Researcher: The target is a Tsi6 domain-containing protein from Gammaproteobacteria, or possibly one domain of it: MSQEALKLAVCERALLLLQAQPNAFIVPIYTSVEAQLHWLIDYFSGKETDMKRLHTLTFGHYAVRELSPRYGELYAGLNAAFYVAEKTREGVKVDVSLLEDFLATRV

The starting design is an 84-residue minibinder: SQAEIIEALDEDSLEEVLEEIIEENEGNEEFAEVVEIVSYILEQLEEIKRIEDPRKRKFLLAALKEVLKSLLRTYPEAFEPVLN

Co-folded model of the target and the binder:
């Protein structure tokens, strides 16, 4: 899987996990996180080419503040998406091995 | 750089750094957000250590480091006494 295809898959899975959650427990940040994930999907799919938004993503901090590892898949998903976004902003390749299990658990 | 130092930390060294950041900035309202976020990261690091799958544990540790590096970019002065 190419770097861009991997990053796209991670962000798409994170968005699906977010959209599957009851709105009540993350309502204050839900719209912002969803918008950021949609933007990342557009960026990694090539629909969005301007990388400015990579420098202003905030959802990693919100995931830490509002969630914990006990929220399981959503916590892992948002952290995976933030990780790939940050590595992309840094110009560094994503470590594929870190993400294999996250992507492989899709059912 | 300070971001490279964070990237290289193992679990125990990261825990020590997080504790030092809290101690150095506790009571300083300018960096109240740093203390809050780092306290959550420290709590989550403890939970991550209890995860039995070593690949999931390694991944979530790397992701927490990215959150910490993002906080460093926003509040570099809060990290300076600890990572100089």

Where do they meet?

Modeller: Mainly along the binder's third and fourth helices. The third lies against target Val64, Arg65 and the loop around Pro69. The fourth runs from target Leu98 and Asp101, past Phe82, to a charged patch containing Glu86, Lys87, Arg89 and Glu90. These structures are computed, and every effect on binding is a prediction from scoring them, not a measurement.

Researcher: With the starting design as our template, what do the binder substitutions R55F and R73Y do together?

Modeller: Predicted affinity decreases. Binder Phe55 lies against target Leu98 and Asp101, but gives up arginine's salt bridge to Asp101. Binder Tyr73 still touches target Arg89 and trades a salt bridge with Glu86 for a hydrogen bond to Glu90. Losing charge pairs may be the cost, though neither substitution can be blamed individually.

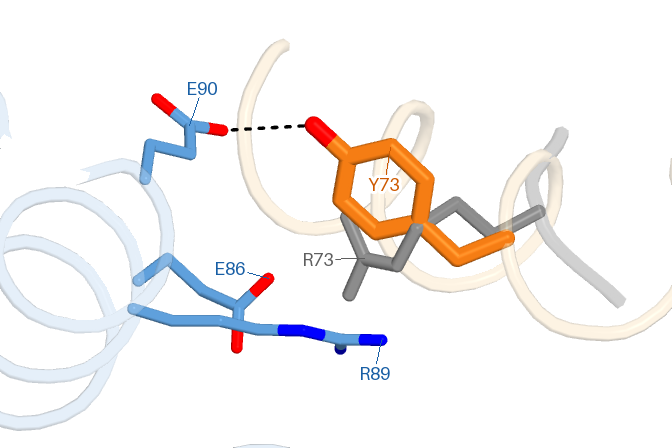
R73Y with target Glu86, Arg89 and Glu90, showing the old side chain in gray, the new one in orange and target residues in blue. These views use one predicted model apiece and draw its polar contacts as dashes; some don't hold up in repeat predictions, and the text doesn't count them.

Researcher: What about V67A?

Modeller: It is expected to reduce affinity sharply. Binder Val67 nestles among target Gly60, His61, Val64 and Phe82, and with alanine the model finds no reliable placement for the binder. Removing valine's two methyl groups probably leaves a gap in a largely nonpolar patch.

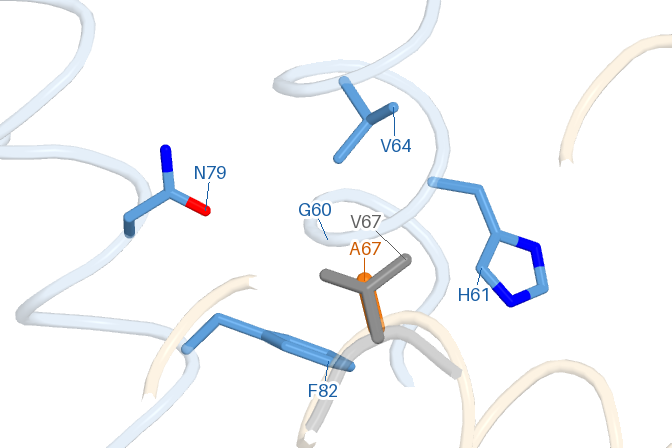
V67A with target Gly60, His61, Val64, Asn79 and Phe82.

Researcher: How does Y40W fare?

Modeller: It scores far below the template. Binder Tyr40 rests against target Val64 and Arg65, whereas the tryptophan variant yields no trustworthy arrangement of the complex. The broader double ring may not fit there, but there are no new contacts to check that against.

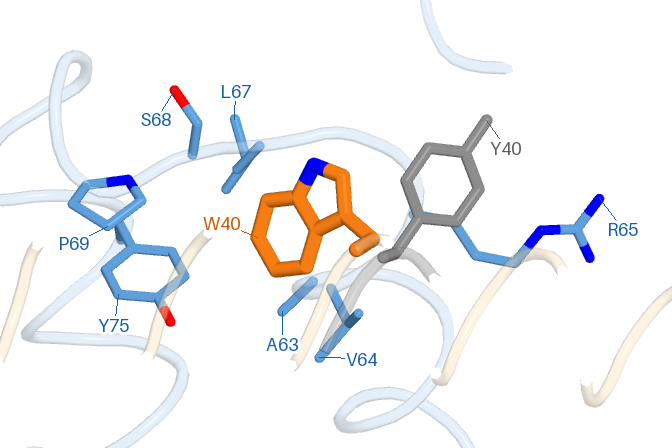
Y40W with target residues including Val64 and Arg65.

Researcher: And A62S?

Modeller: The modelled interface deteriorates. Binder Ala62 only grazes target Tyr83 and Leu98, and serine grazes just Leu98, while binder Ile41 gains contact with target Val64. These small shifts explain little. Serine may be a poorer fit because it favors helices less and brings a hydroxyl near nonpolar surface.

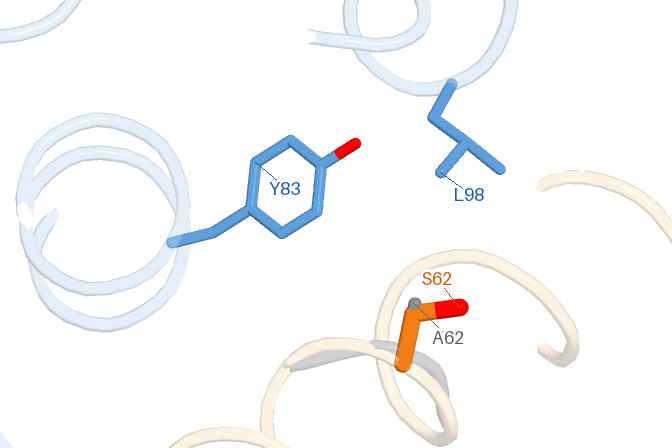
A62S with target Tyr83 and Leu98.

Researcher: What happens with A63G?

Modeller: Predicted affinity increases, and this variant becomes the template. Binder Ala63 sits against target Asn79, while glycine only brushes Asn79 and Tyr83. Binder Phe59 shifts from target Ala80 and Leu99 toward Asp101 and Phe102, and binder Arg55 loses its salt bridge to Asp101. Glycine usually destabilizes a helix, but removing the methyl group may let this one settle more comfortably against the target.

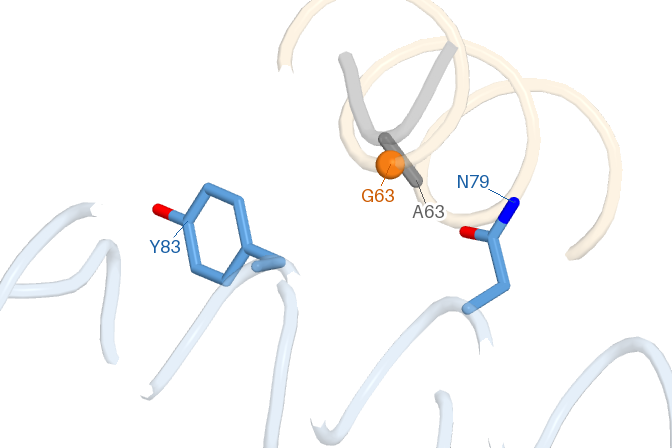
A63G with target Asn79 and Tyr83.

Researcher: What does R55Y do on that background?

Modeller: The variant is less likely to bind, by the model, and is dropped. Binder Arg55 still leans against target Asp101, but tyrosine hardly reaches it. Binder Phe59 also leaves Asp101, picking up target Ala76 and Ala80, and binder Ile37 meets target His61. A long, positive side chain may suit this acidic neighbor better than a ring, which also fits the variant containing R55F.

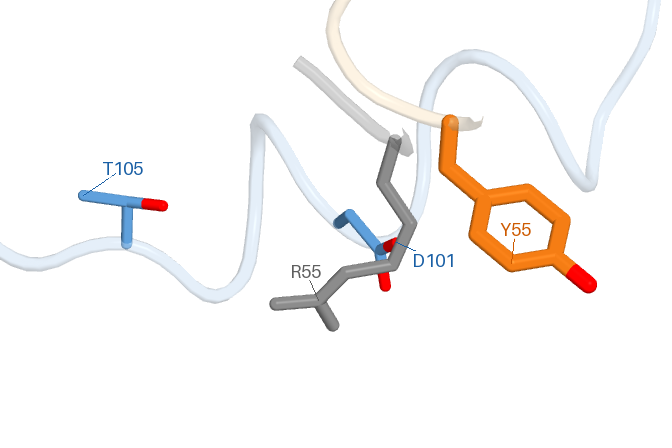
R55Y with target Asp101 and Thr105.

Researcher: And F59Y?

Modeller: It is expected to enhance affinity greatly, so it joins A63G in the template. Binder Tyr59 keeps phenylalanine's contacts with target Leu98, Asp101 and Phe102, though not Thr105. Binder Lys56 gains a salt bridge to target Glu73, and binder Lys58 exchanges contact with target Leu98 for a salt bridge to Asp95. A polar tip may suit this partly polar surface, but the contacts don't fully explain so large a gain.

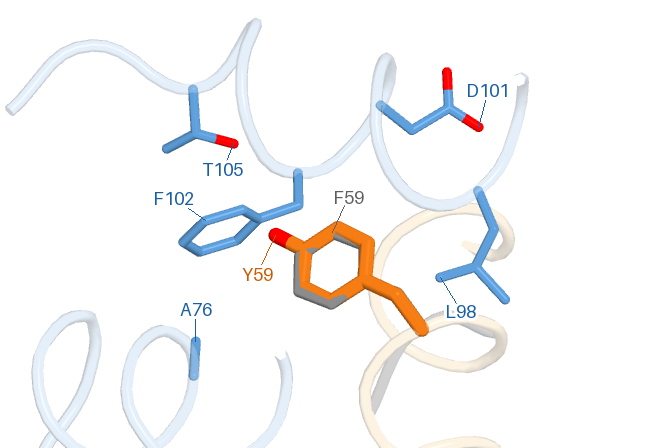
F59Y with target Ala76, Leu98, Asp101, Phe102 and Thr105.

Researcher: How do I51L and V67W do together?

Modeller: They score below the template. Binder position 51, in a loop, has no consistent target contact with either residue. Binder Trp67 reaches target Val64 and Phe82 but loses valine's contacts with Gly60 and His61, and the Lys58 bridge to target Asp95 disappears. Taken with V67A, this suggests a site sized for valine, although I51L may contribute.

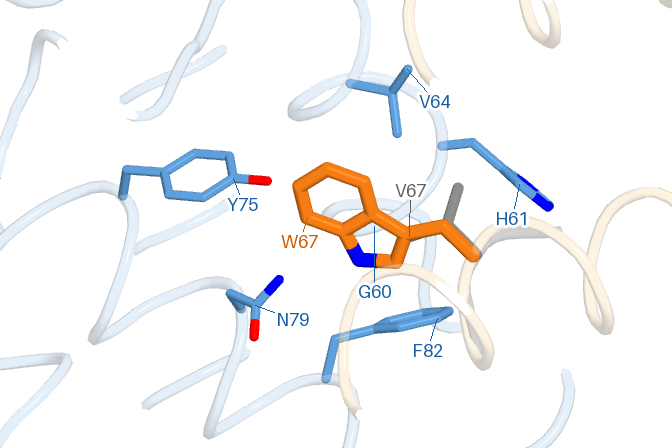
V67W with target residues including Gly60, His61, Val64 and Phe82.

Researcher: What about E47D with E66R?

Modeller: Predicted affinity decreases steeply, and the model cannot settle on a bound position. In the template, binder Glu47 hydrogen-bonds to target Ser68 and touches Pro69, which the shorter aspartate might not manage. Binder Glu66 lies along target Phe82, Tyr83 and Glu86 and pairs with Lys87. Arginine could repel that lysine, despite the acidic residues nearby. Either substitution, or both, could be responsible.

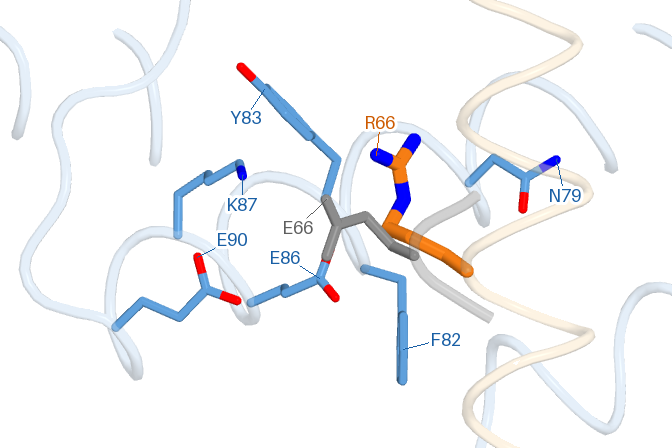
E66R with target Asn79, Phe82, Tyr83, Glu86, Lys87 and Glu90.

Researcher: And I37F with Q44N?

Modeller: The modelled interface improves, and both enter the template. Binder Ile37 touches only target Arg65, while phenylalanine also covers His61 and Val64. Binder Asn44 keeps glutamine's hydrogen bonds to target Tyr75 and the Val64 backbone, but loses the one to the Leu67 backbone and the contact with Ser68. Binder Glu47 and Arg50 now lie against target Arg70. The ring's wider coverage is a plausible benefit, but the two substitutions' effects cannot be separated.

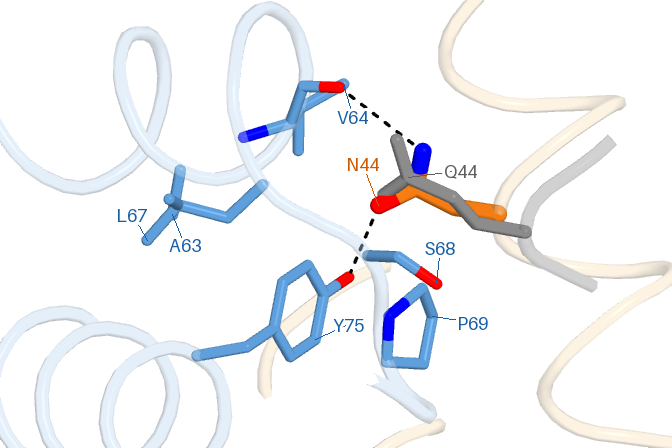
Q44N with target Ala63, Val64, Leu67, Ser68, Pro69 and Tyr75.

Researcher: What does R50F do?

Modeller: Predicted affinity is essentially unchanged, so the template keeps Arg50. That binder residue touches target Arg70 despite their shared positive charge. Phenylalanine removes the repulsion but only skims Arg70, and the contacts of binder Ile51 with Arg70 and binder Asn44 with target Pro69 lapse. The relief and the lost packing may cancel.

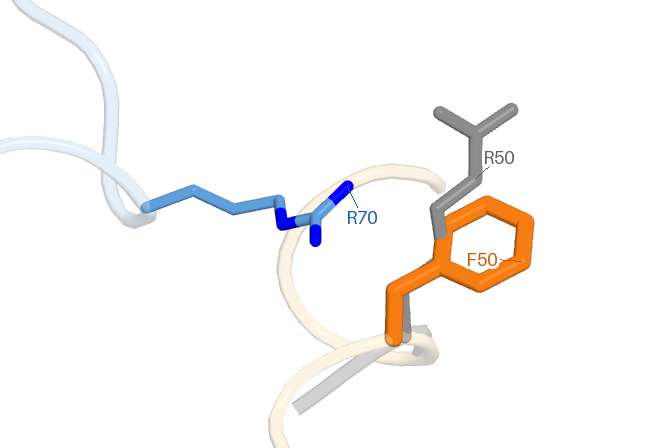
R50F with target Arg70.

Researcher: How about Y59R?

Modeller: It scores level with the template and is not adopted. In the current template, binder Tyr59 touches target Leu98, Asp101 and Phe102 and also hydrogen-bonds to Thr105. Arginine lays its long chain against target Leu98, Leu99 and Phe102 and forms a salt bridge to Asp101, while binder Asp53 comes near that same negative charge. A nonpolar body with a polar end seems to matter more here than a ring.

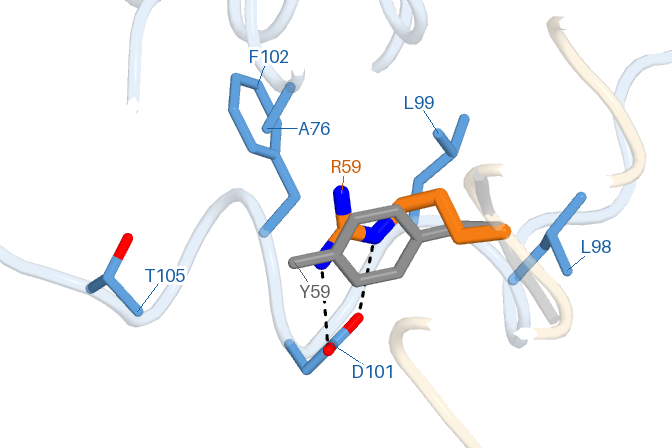
Y59R with target Ala76, Leu98, Leu99, Asp101, Phe102 and Thr105.

Researcher: And Y59F combined with L60V?

Modeller: This pair is expected to reduce affinity. Binder Phe59 reaches target Val107 but cannot hydrogen-bond to Thr105. Binder Val60 retains leucine's contacts with target Tyr75 and Ala76 and its backbone hydrogen bond to Asn79, but no longer packs against Asn79. The Lys56 bridge to target Glu73 goes too, as do contacts with Arg70. Undoing F59Y plausibly hurts, leaving valine's own effect uncertain.

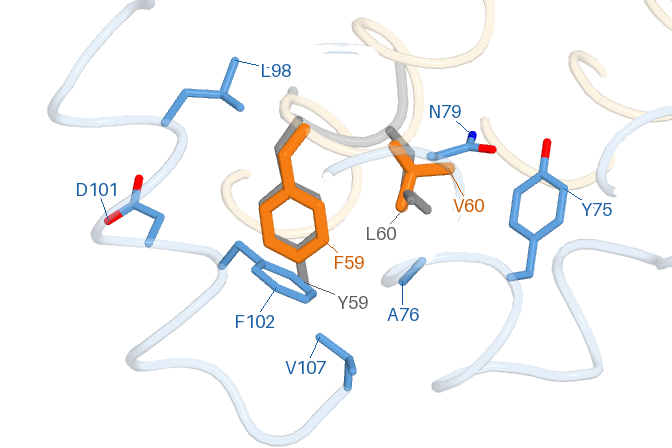
Y59F and L60V with target Tyr75, Ala76, Asn79, Leu98, Asp101, Phe102 and Val107.

Researcher: What happens with Y40K?

Modeller: The modelled interface is about as good as before, and the template stays. Binder Tyr40 now touches only target Arg65, and lysine does the same, presumably through its hydrocarbon stem. A ring appears unnecessary here, so the result with tryptophan may reflect its bulk.

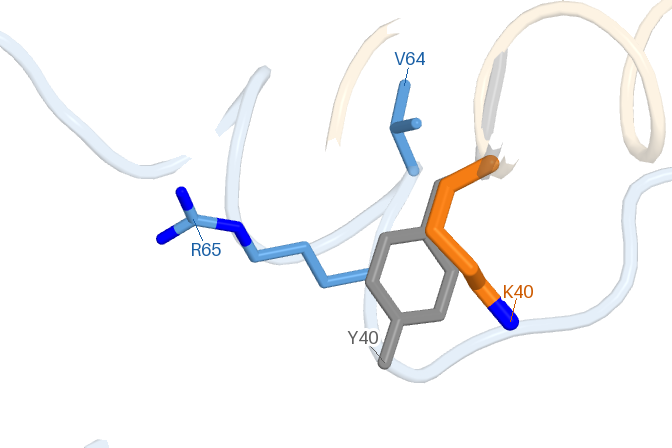
Y40K with target Val64 and Arg65.

Researcher: And R73E?

Modeller: By the model, it is about equally likely to bind, so Arg73 remains. That binder arginine pairs with target Glu86 while sitting against the like-charged Arg89. Glutamate pairs with Arg89 instead, and binder Glu66 adds packing against target Lys87. This mixed patch apparently offers a partner for either charge.

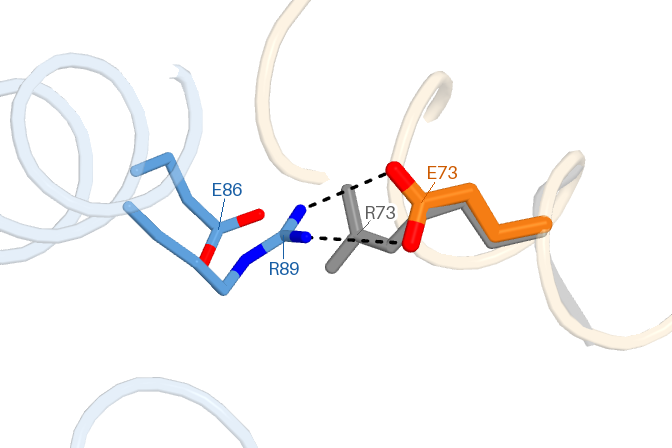
R73E with target Glu86 and Arg89.

Researcher: What do I41F and N44M do together?

Modeller: Predicted affinity decreases. Binder Phe41 makes firmer contact with target Val64 than isoleucine does. Binder Met44 touches target Ser68 and Tyr75 but lacks asparagine's hydrogen bonds to Tyr75 and the Val64 backbone. Contacts from binder residues Phe37, Glu47 and Ile48 to target Arg65, Arg70 and Pro69, respectively, also vanish. Losing the amide is a likely cause, though the added ring could also disturb the helix's fit.

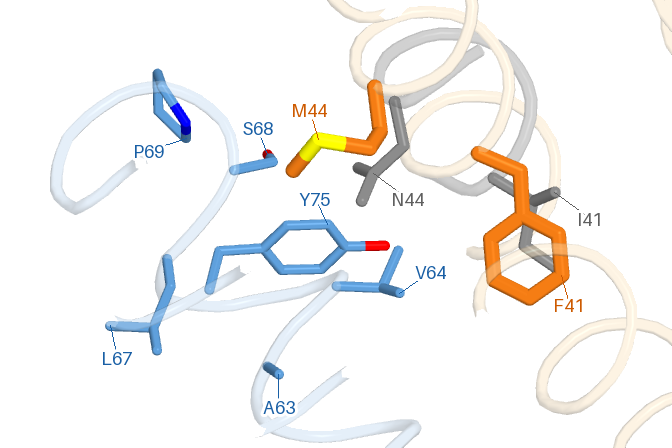
N44M and I41F with target Ala63, Val64, Leu67, Ser68, Pro69 and Tyr75.

Researcher: Which design comes out best overall?

Modeller: The template carrying I37F, Q44N, F59Y and A63G, which scores far above the start and has a confidently predicted interface: SQAEIIEALDEDSLEEVLEEIIEENEGNEEFAEVVEFVSYILENLEEIKRIEDPRKRKYLLAGLKEVLKSLLRTYPEAFEPVLN

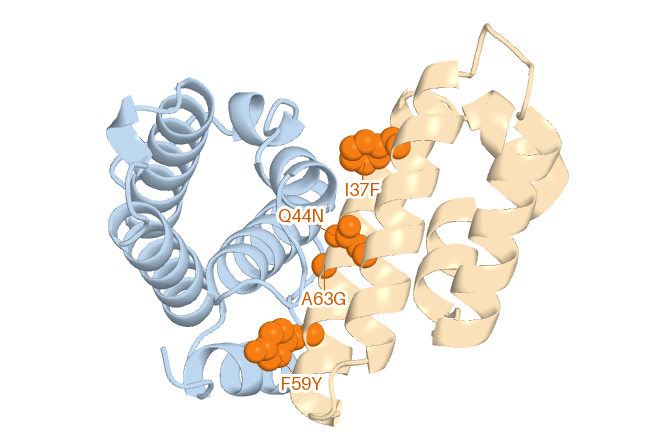
The whole final complex, with the target pale blue, the binder pale orange and side chains that differ from the start as orange spheres.

Researcher: So what does this target want from a binder?

Modeller: On the binder's fourth helix, the predictions favor valine at 67 against target Gly60, His61, Val64 and Phe82, and glycine at 63 near target Asn79. At 59 they favor tyrosine or arginine, combining packing against target Leu98 and Phe102 with a polar end. Arg55 and Ala62 are worth keeping, as are Leu60, Glu66 and the third helix's Glu47, though those three are changed only in combinations.

On the third helix, the predictions favor Phe37 together with Asn44, a ring over target His61, Val64 and Arg65 alongside an amide that hydrogen-bonds to target Tyr75 and the Val64 backbone. There is latitude for lysine at binder position 40, phenylalanine at 50 and either charge at 73.

The predictions argue against alanine at 67, tryptophan at 40, serine at 62 and tyrosine at 55. With less certainty, since these come from paired substitutions, they also discourage tryptophan at 67, methionine at 44, shortening Glu47 and reversing the charge of Glu66.